Side-chain swaps in a minibinder against a metallo-beta-lactamase family protein

The site on this Flavobacteriaceae protein posed a problem of mixed chemistry: nonpolar side chains on its strands lay beside polar and charged groups, and a binder had to accommodate both. None of these binders was made or assayed, so every structure and binding effect here is a prediction.

Target sequence, possibly one domain of the protein: MTKYIPILIFCLSFQLFSQSQNELKATIIGSGSPKYNTERAGPSVLMSYKNTNILVDMGNGTQGNLDKLQVKSKDLDALLFTHHHLDHNEEFTPIFIKTLLAASQFKVVGPRPTTDLVNSVLSNYEEDIAYRLSKNNVLLVMLPIILL

Starting binder, 71 residues: MEELTEDEEELLNAVAAIIKYFVEEYVDFSEKNIEKAARLMIKYAEENGYLDFDNEEVYEAFLEKIKEDVQ

Folding the sequences together gives this model.
Amino acid sequence: MTKYIPILIFCLSFQLFSQSQNELKATIIGSGSPKYNTERAGPSVLMSYKNTNILVDMGNGTQGNLDKLQVKSKDLDALLFTHHHLDHNEEFTPIFIKTLLAASQFKVVGPRPTTDLVNSVLSNYEEDIAYRLSKNNVLLVMLPIILL
Amino acid sequence: MEELTEDEEELLNAVAAIIKYFVEEYVDFSEKNIEKAARLMIKYAEENGYLDFDNEEVYEAFLEKIKEDVQ
């Protein structure tokens, strides 16, 4: 009887933990800056399921709010765009470069202009990215760009 | 929804594609998860001014269209 009590408690804790991580979550990341609010400006939402984090749009304030939530660049599995209005992609450049350097793998997903944006950032920061990759012993990985 | 503009129809298609991608790639593909993801993305679109539903019947028709397109 005593031999099975520790196992039962462990199994119950595992089930409760697993159920908590199986819920689909959406966290509004876009800040309510004085010029923008969560309804109209700085749009960004973090969609989470288990250990997967997908950042949809990267408006003003996204980096600061990710930091407050302790969501690290290495934990982002995909950067998604709904479309390419300026207020939705304002913070893509710094977020993308940080994620490129920190994540083992991630994807960029969006409509057709997404490819041009990614290539423009890679081109514009080519020398800085190459320097940071060599200094940190980070291997360049293939970056999947998925068109929706 | 015969009155969707071209821009609204493109937004609907983009939202459905994002939900399908997310649910298929990262989540258990089920009606419950699809509906929850759809409601969350519609709320995001409303809060950012992309959609403005006049009544619940139009909202539910839009939601059902997304769920249909995802599957």

The binder met the target through two helices and adjoining loops. Each round made one swap in the running best, initially the starting binder.

Round 1. Y26D replaced a loop tyrosine that lay against target T52 and I54. The variant was predicted to bind more weakly and was dropped. It had no reliable pose, so the reason remained uncertain, but a short, charged aspartate was probably a poor cover for the target's isoleucine.

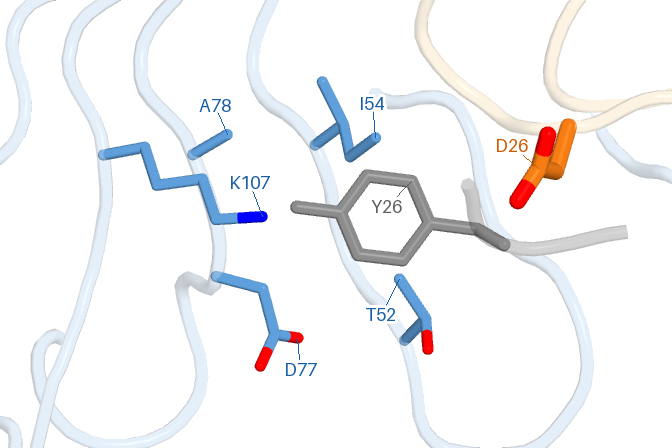
Y26D laid onto the earlier pose near target T52, I54 and K107, with the old side chain gray, the new one orange and target residues blue. Throughout, dashed lines are the polar contacts of just the one model drawn; the description keeps to bonds found in a majority of the models.

Round 2. A14S added a hydroxyl to a first-helix alanine that only grazed target T82. The modelled interface improved greatly, and this became the running best. S14 rested on T82 and the binder shifted. Its I18 left target T82 and gained M47 and V56, while its Y21 traded target V109 and I146 for T52. The serine showed no hydrogen bond to the target, so the gain may have come from the new seating.

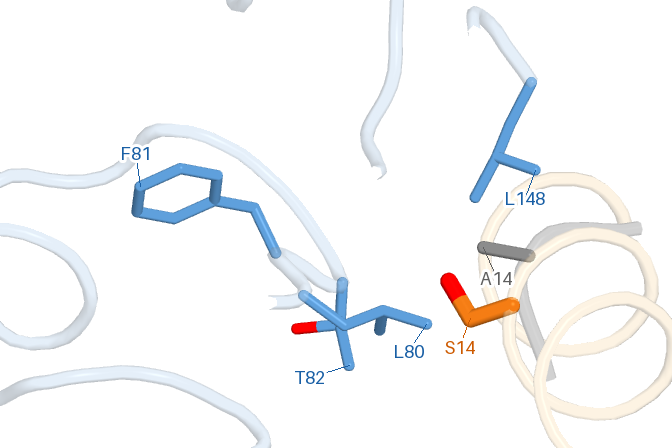
A14S beside target L80, F81, T82 and L148, with the old binder laid onto the new pose.

Round 3. F29W enlarged a loop phenylalanine that touched target L24 and Y49. Binding was predicted to weaken sharply, and phenylalanine stayed. The tryptophan found no lasting contact, and binder I18 and Y21 slipped back toward their starting partners. The larger ring probably did not fit where phenylalanine had sat.

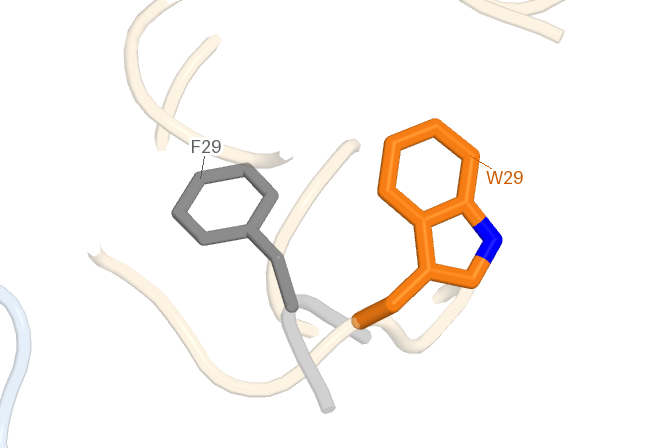
F29W, with the old binder laid onto the new pose and no target residue near enough to draw.

Round 4. Y21I removed a first-helix tyrosine that touched target T52, I54, D77, A78 and K107 and hydrogen-bonded to the D77 backbone. The swap was computed to be favorable and entered the running best. Isoleucine retained only target I54, so the contacts alone did not explain the gain. A compact nonpolar group may have been easier to accommodate than the long phenol.

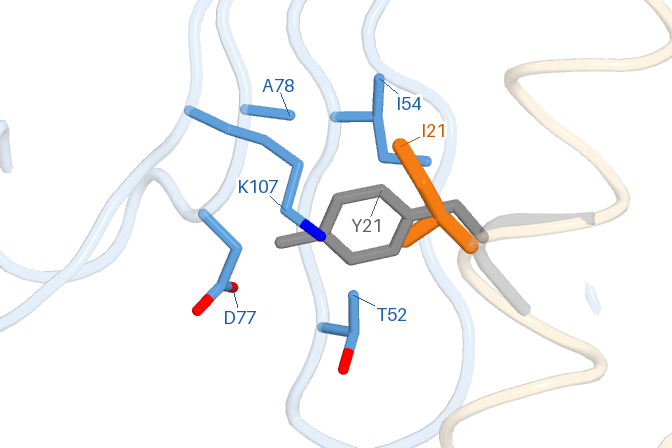
Y21I among target T52, I54, D77, A78 and K107.

Round 5. I21K put a lysine in place of that isoleucine, which leaned on target I54. The modelled interaction got much weaker, and the swap was discarded. No dependable pose emerged. A positive charge beside nonpolar I54, and near the target's own K107, was a plausible cause.

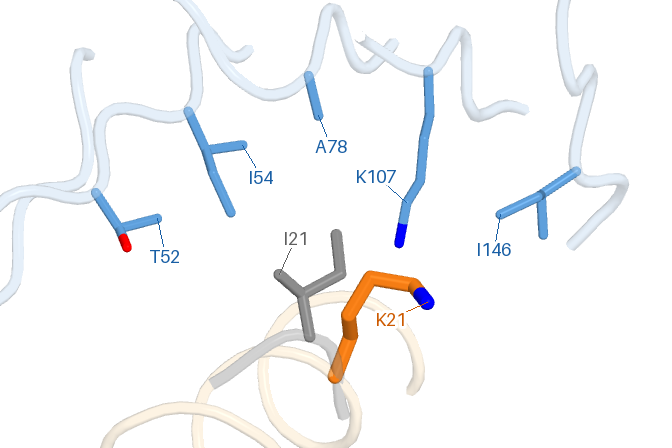
I21K near target T52, I54, A78, K107 and I146.

Round 6. I18E introduced a carboxylate where a first-helix isoleucine nestled among target M47, I54, V56 and L80. This was computed to be strongly unfavorable, leaving the running best unchanged. The binder again lacked a trustworthy pose. Glutamate would probably have had to shed water in this greasy patch with no partner for its charge.

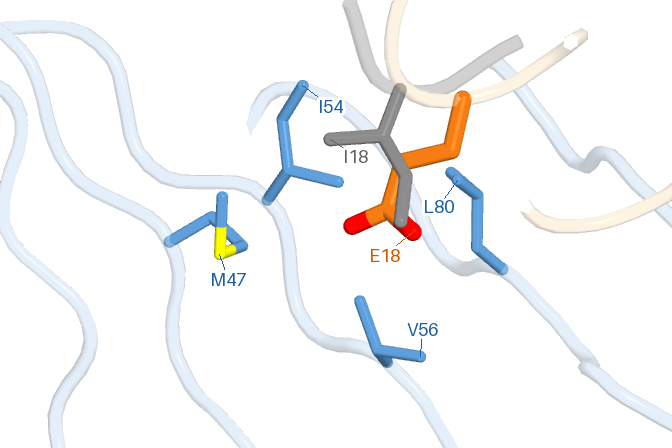
I18E at target M47, I54, V56 and L80.

Round 7. I18V took a carbon from the same isoleucine, still against target M47, I54, V56 and L80. The variant was predicted to bind more tightly and became the running best. Valine kept all but V56, which binder M41 now reached, and binder Y44 gained target S44. Binder F22 lost target L24, and binder K36 lost a salt bridge to target E23. The smaller nonpolar side chain may have let the second helix settle closer.

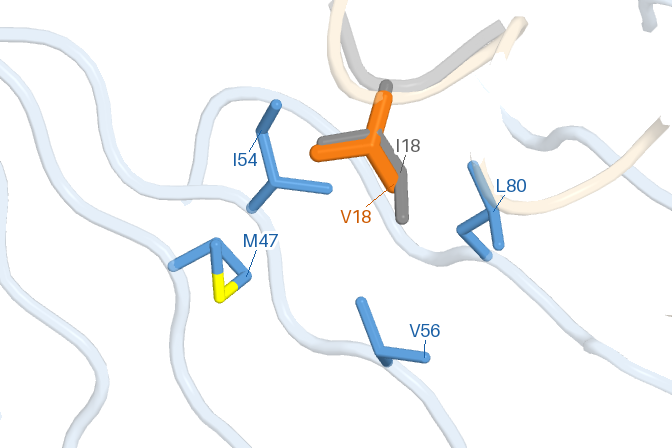
I18V with target M47, I54, V56 and L80.

Round 8. L40M exchanged a second-helix leucine that rested on target A26 and M47. Predicted binding was essentially unchanged, so leucine was retained. Methionine kept those partners and extended to target L24 and K25. Either nonpolar side chain apparently served, with no benefit from the extra reach.

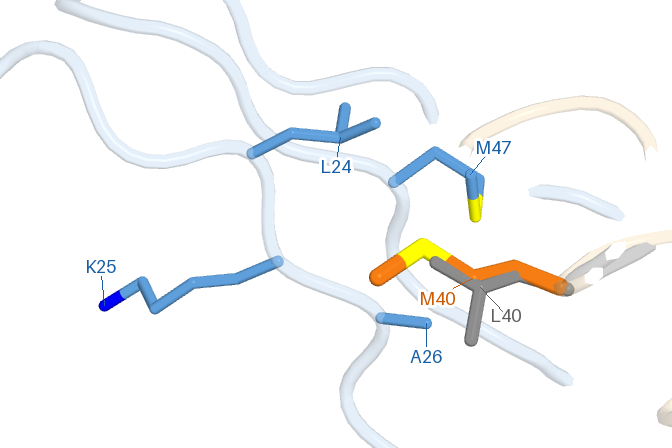
L40M alongside target L24, K25, A26 and M47.

Round 9. M41A cut back a second-helix methionine that lay over target M47 and V56. The modelled interface deteriorated badly, and methionine stayed. Alanine made no persistent contact, and the return of the binder F22 and K36 contacts lost in round 7 did not compensate. A methyl group probably left a gap over the nonpolar strands.

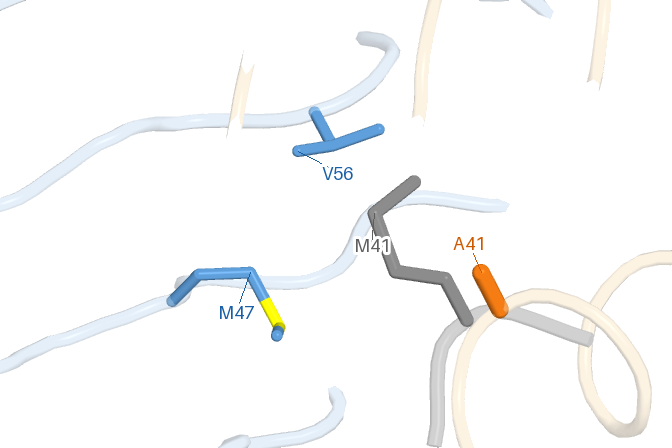
M41A opposite target M47 and V56.

Round 10. K36N replaced a second-helix lysine that touched target L24 and hydrogen-bonded to its backbone. The swap was computed to be about neutral and was not kept. Asparagine hardly reached L24, while binder N33 gained a hydrogen bond to target Y49. Either the lysine contributed little or the new bond offset its loss.

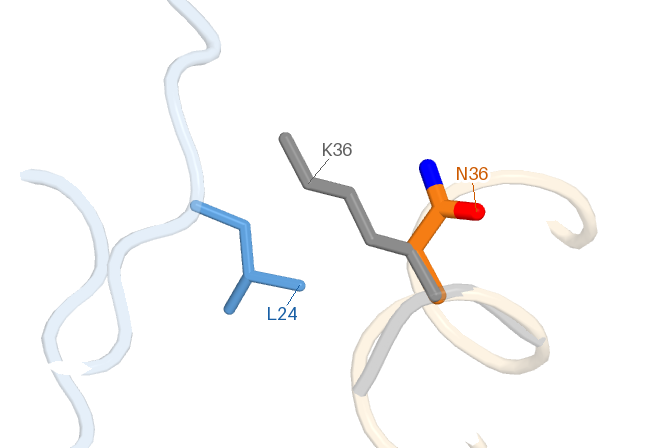
K36N next to target L24.

Round 11. Y26H revisited the loop tyrosine, which by now lay along target Y49, K50 and T52, with hydrogen bonds to T52 and to the backbone of N51 and T52. The modelled interaction held about level, and tyrosine remained. Histidine covered the same residues, kept a hydrogen bond to T52 and bonded to the Y49 backbone. A polar ring seemed able to do the job, unlike aspartate in round 1, although that had been tried in the earlier pose.

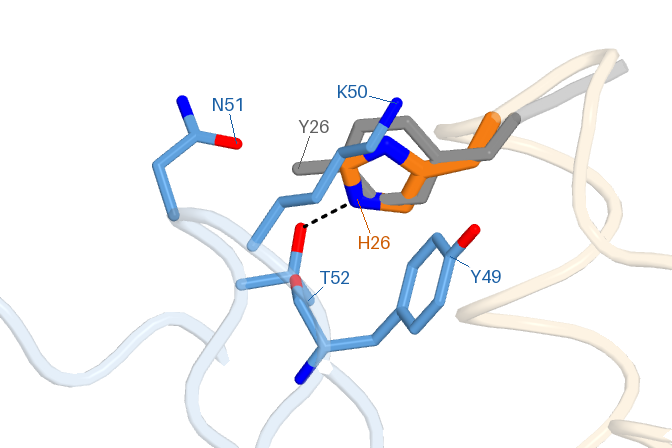
Y26H along target Y49, K50, N51 and T52.

Round 12. S14A restored alanine in place of the serine touching target T82. Predicted binding barely moved, and the running best kept S14. Alanine also rested on T82, while binder N13 gained target L148 and binder F22 regained target L24. The hydroxyl was therefore dispensable here despite the large gain in round 2, perhaps because I21 and V18 now supported the shifted pose.

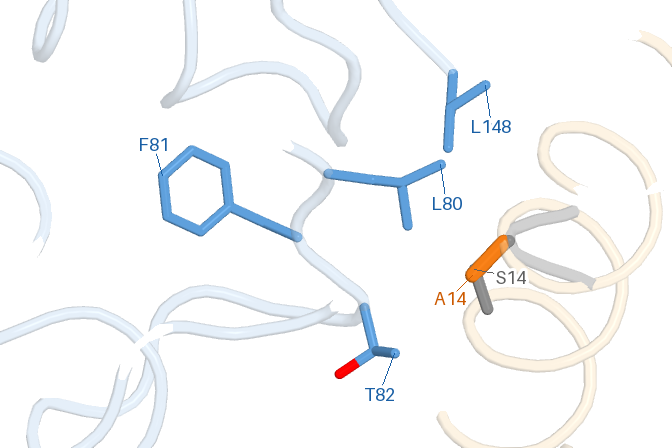
S14A near target L80, F81, T82 and L148.

Round 13. F22T removed a first-helix phenylalanine that spanned target M47, S48, Y49, T52 and I54. The variant was predicted to bind far more weakly and was set aside. Threonine reached only I54, and the binder moved, pulling its V18 off target M47 and I54 and its I21 off I54. A new salt bridge from binder E25 to target K107 did not make up for this. The broad ring had probably held its neighbors in place as well as covering the strands.

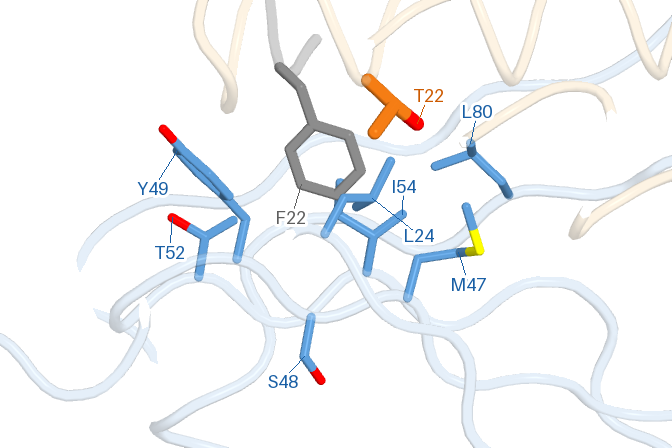
F22T with target M47, S48, Y49, T52 and I54 among the surrounding residues.

Round 14. Y50A stripped the ring from a loop tyrosine that touched target H83. The modelled interface neither improved nor deteriorated appreciably, and the swap was not carried forward. Alanine had no stable target contact, which suggested that this peripheral ring had added little.

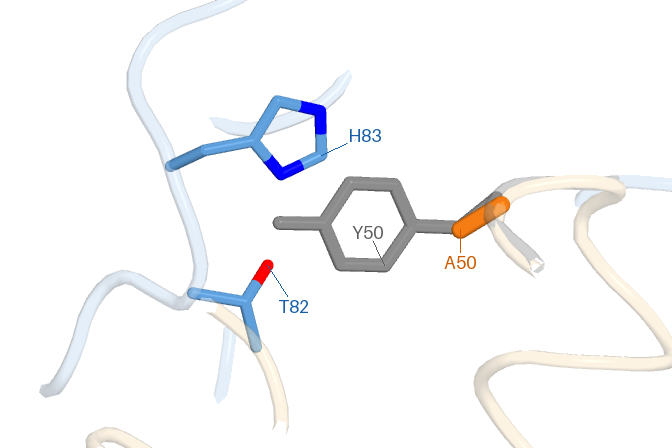
Y50A near target T82 and H83.

Round 15. Y44M replaced a second-helix tyrosine that sat on target P43, S44 and V45 and hydrogen-bonded to D57. The swap was predicted to weaken binding severely, so tyrosine stayed. Methionine touched target I28 and V45 but lost P43, S44 and the D57 bond, and a new hydrogen bond from binder Y50 to target H88 was no substitute. The site probably suited a flat ring with a polar tip, though this swap could not separate ring from hydroxyl.

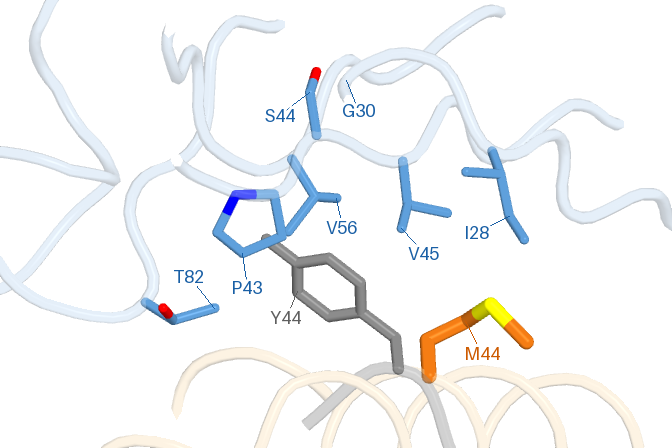
Y44M amid target I28, P43, S44 and V45.

Round 16. E25T shortened and neutralized a first-helix glutamate that only brushed target T52. The effect on binding was computed to be negligible, and glutamate was kept. Threonine made the same glancing contact. The starting salt bridge to target K107 was already absent, so there was probably little to lose.

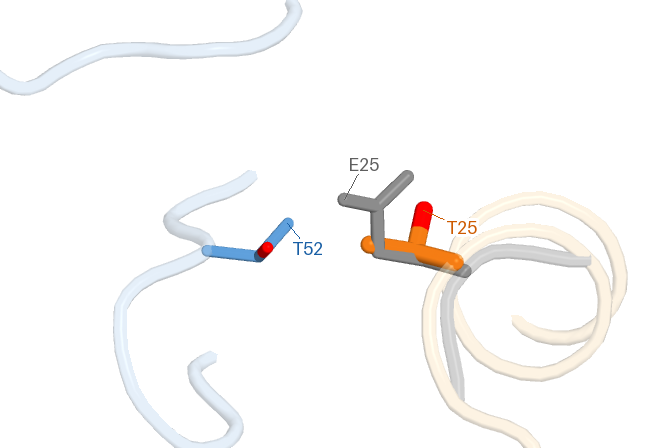
E25T beside target T52.

The best design overall was that of round 7, carrying A14S, I18V and Y21I. It had a confidently modelled interface and was predicted to bind far more tightly than the starting binder.

Final binder: MEELTEDEEELLNSVAAVIKIFVEEYVDFSEKNIEKAARLMIKYAEENGYLDFDNEEVYEAFLEKIKEDVQ

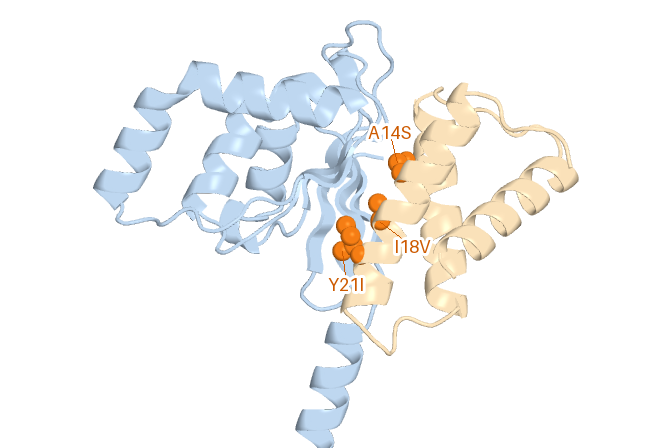
The final complex, with the target pale blue, the binder pale orange and the side chains that differ from the start as orange spheres.

Against this target, the predictions favored close-fitting nonpolar cover of its M47, I54, V56 and L80. On the binder, that meant compact branched side chains at 18 and 21, a broad ring at 22 and a long nonpolar side chain at 41. Around that core they favored phenylalanine at 29 against target L24 and Y49, and tyrosine at 44 over target P43 to V45, its hydroxyl reaching D57.

Binder position 26 accepted tyrosine or histidine, 40 accepted leucine or methionine, and 14 accepted serine or alanine once the other swaps were in place. Positions 25, 36 and 50 each tolerated the one swap tried. The predictions argued against glutamate at 18, lysine at 21, aspartate at 26, tryptophan at 29, small side chains at 22 or 41, and methionine at 44. They favored side chains of the right size and polarity over those that merely touched more of the target.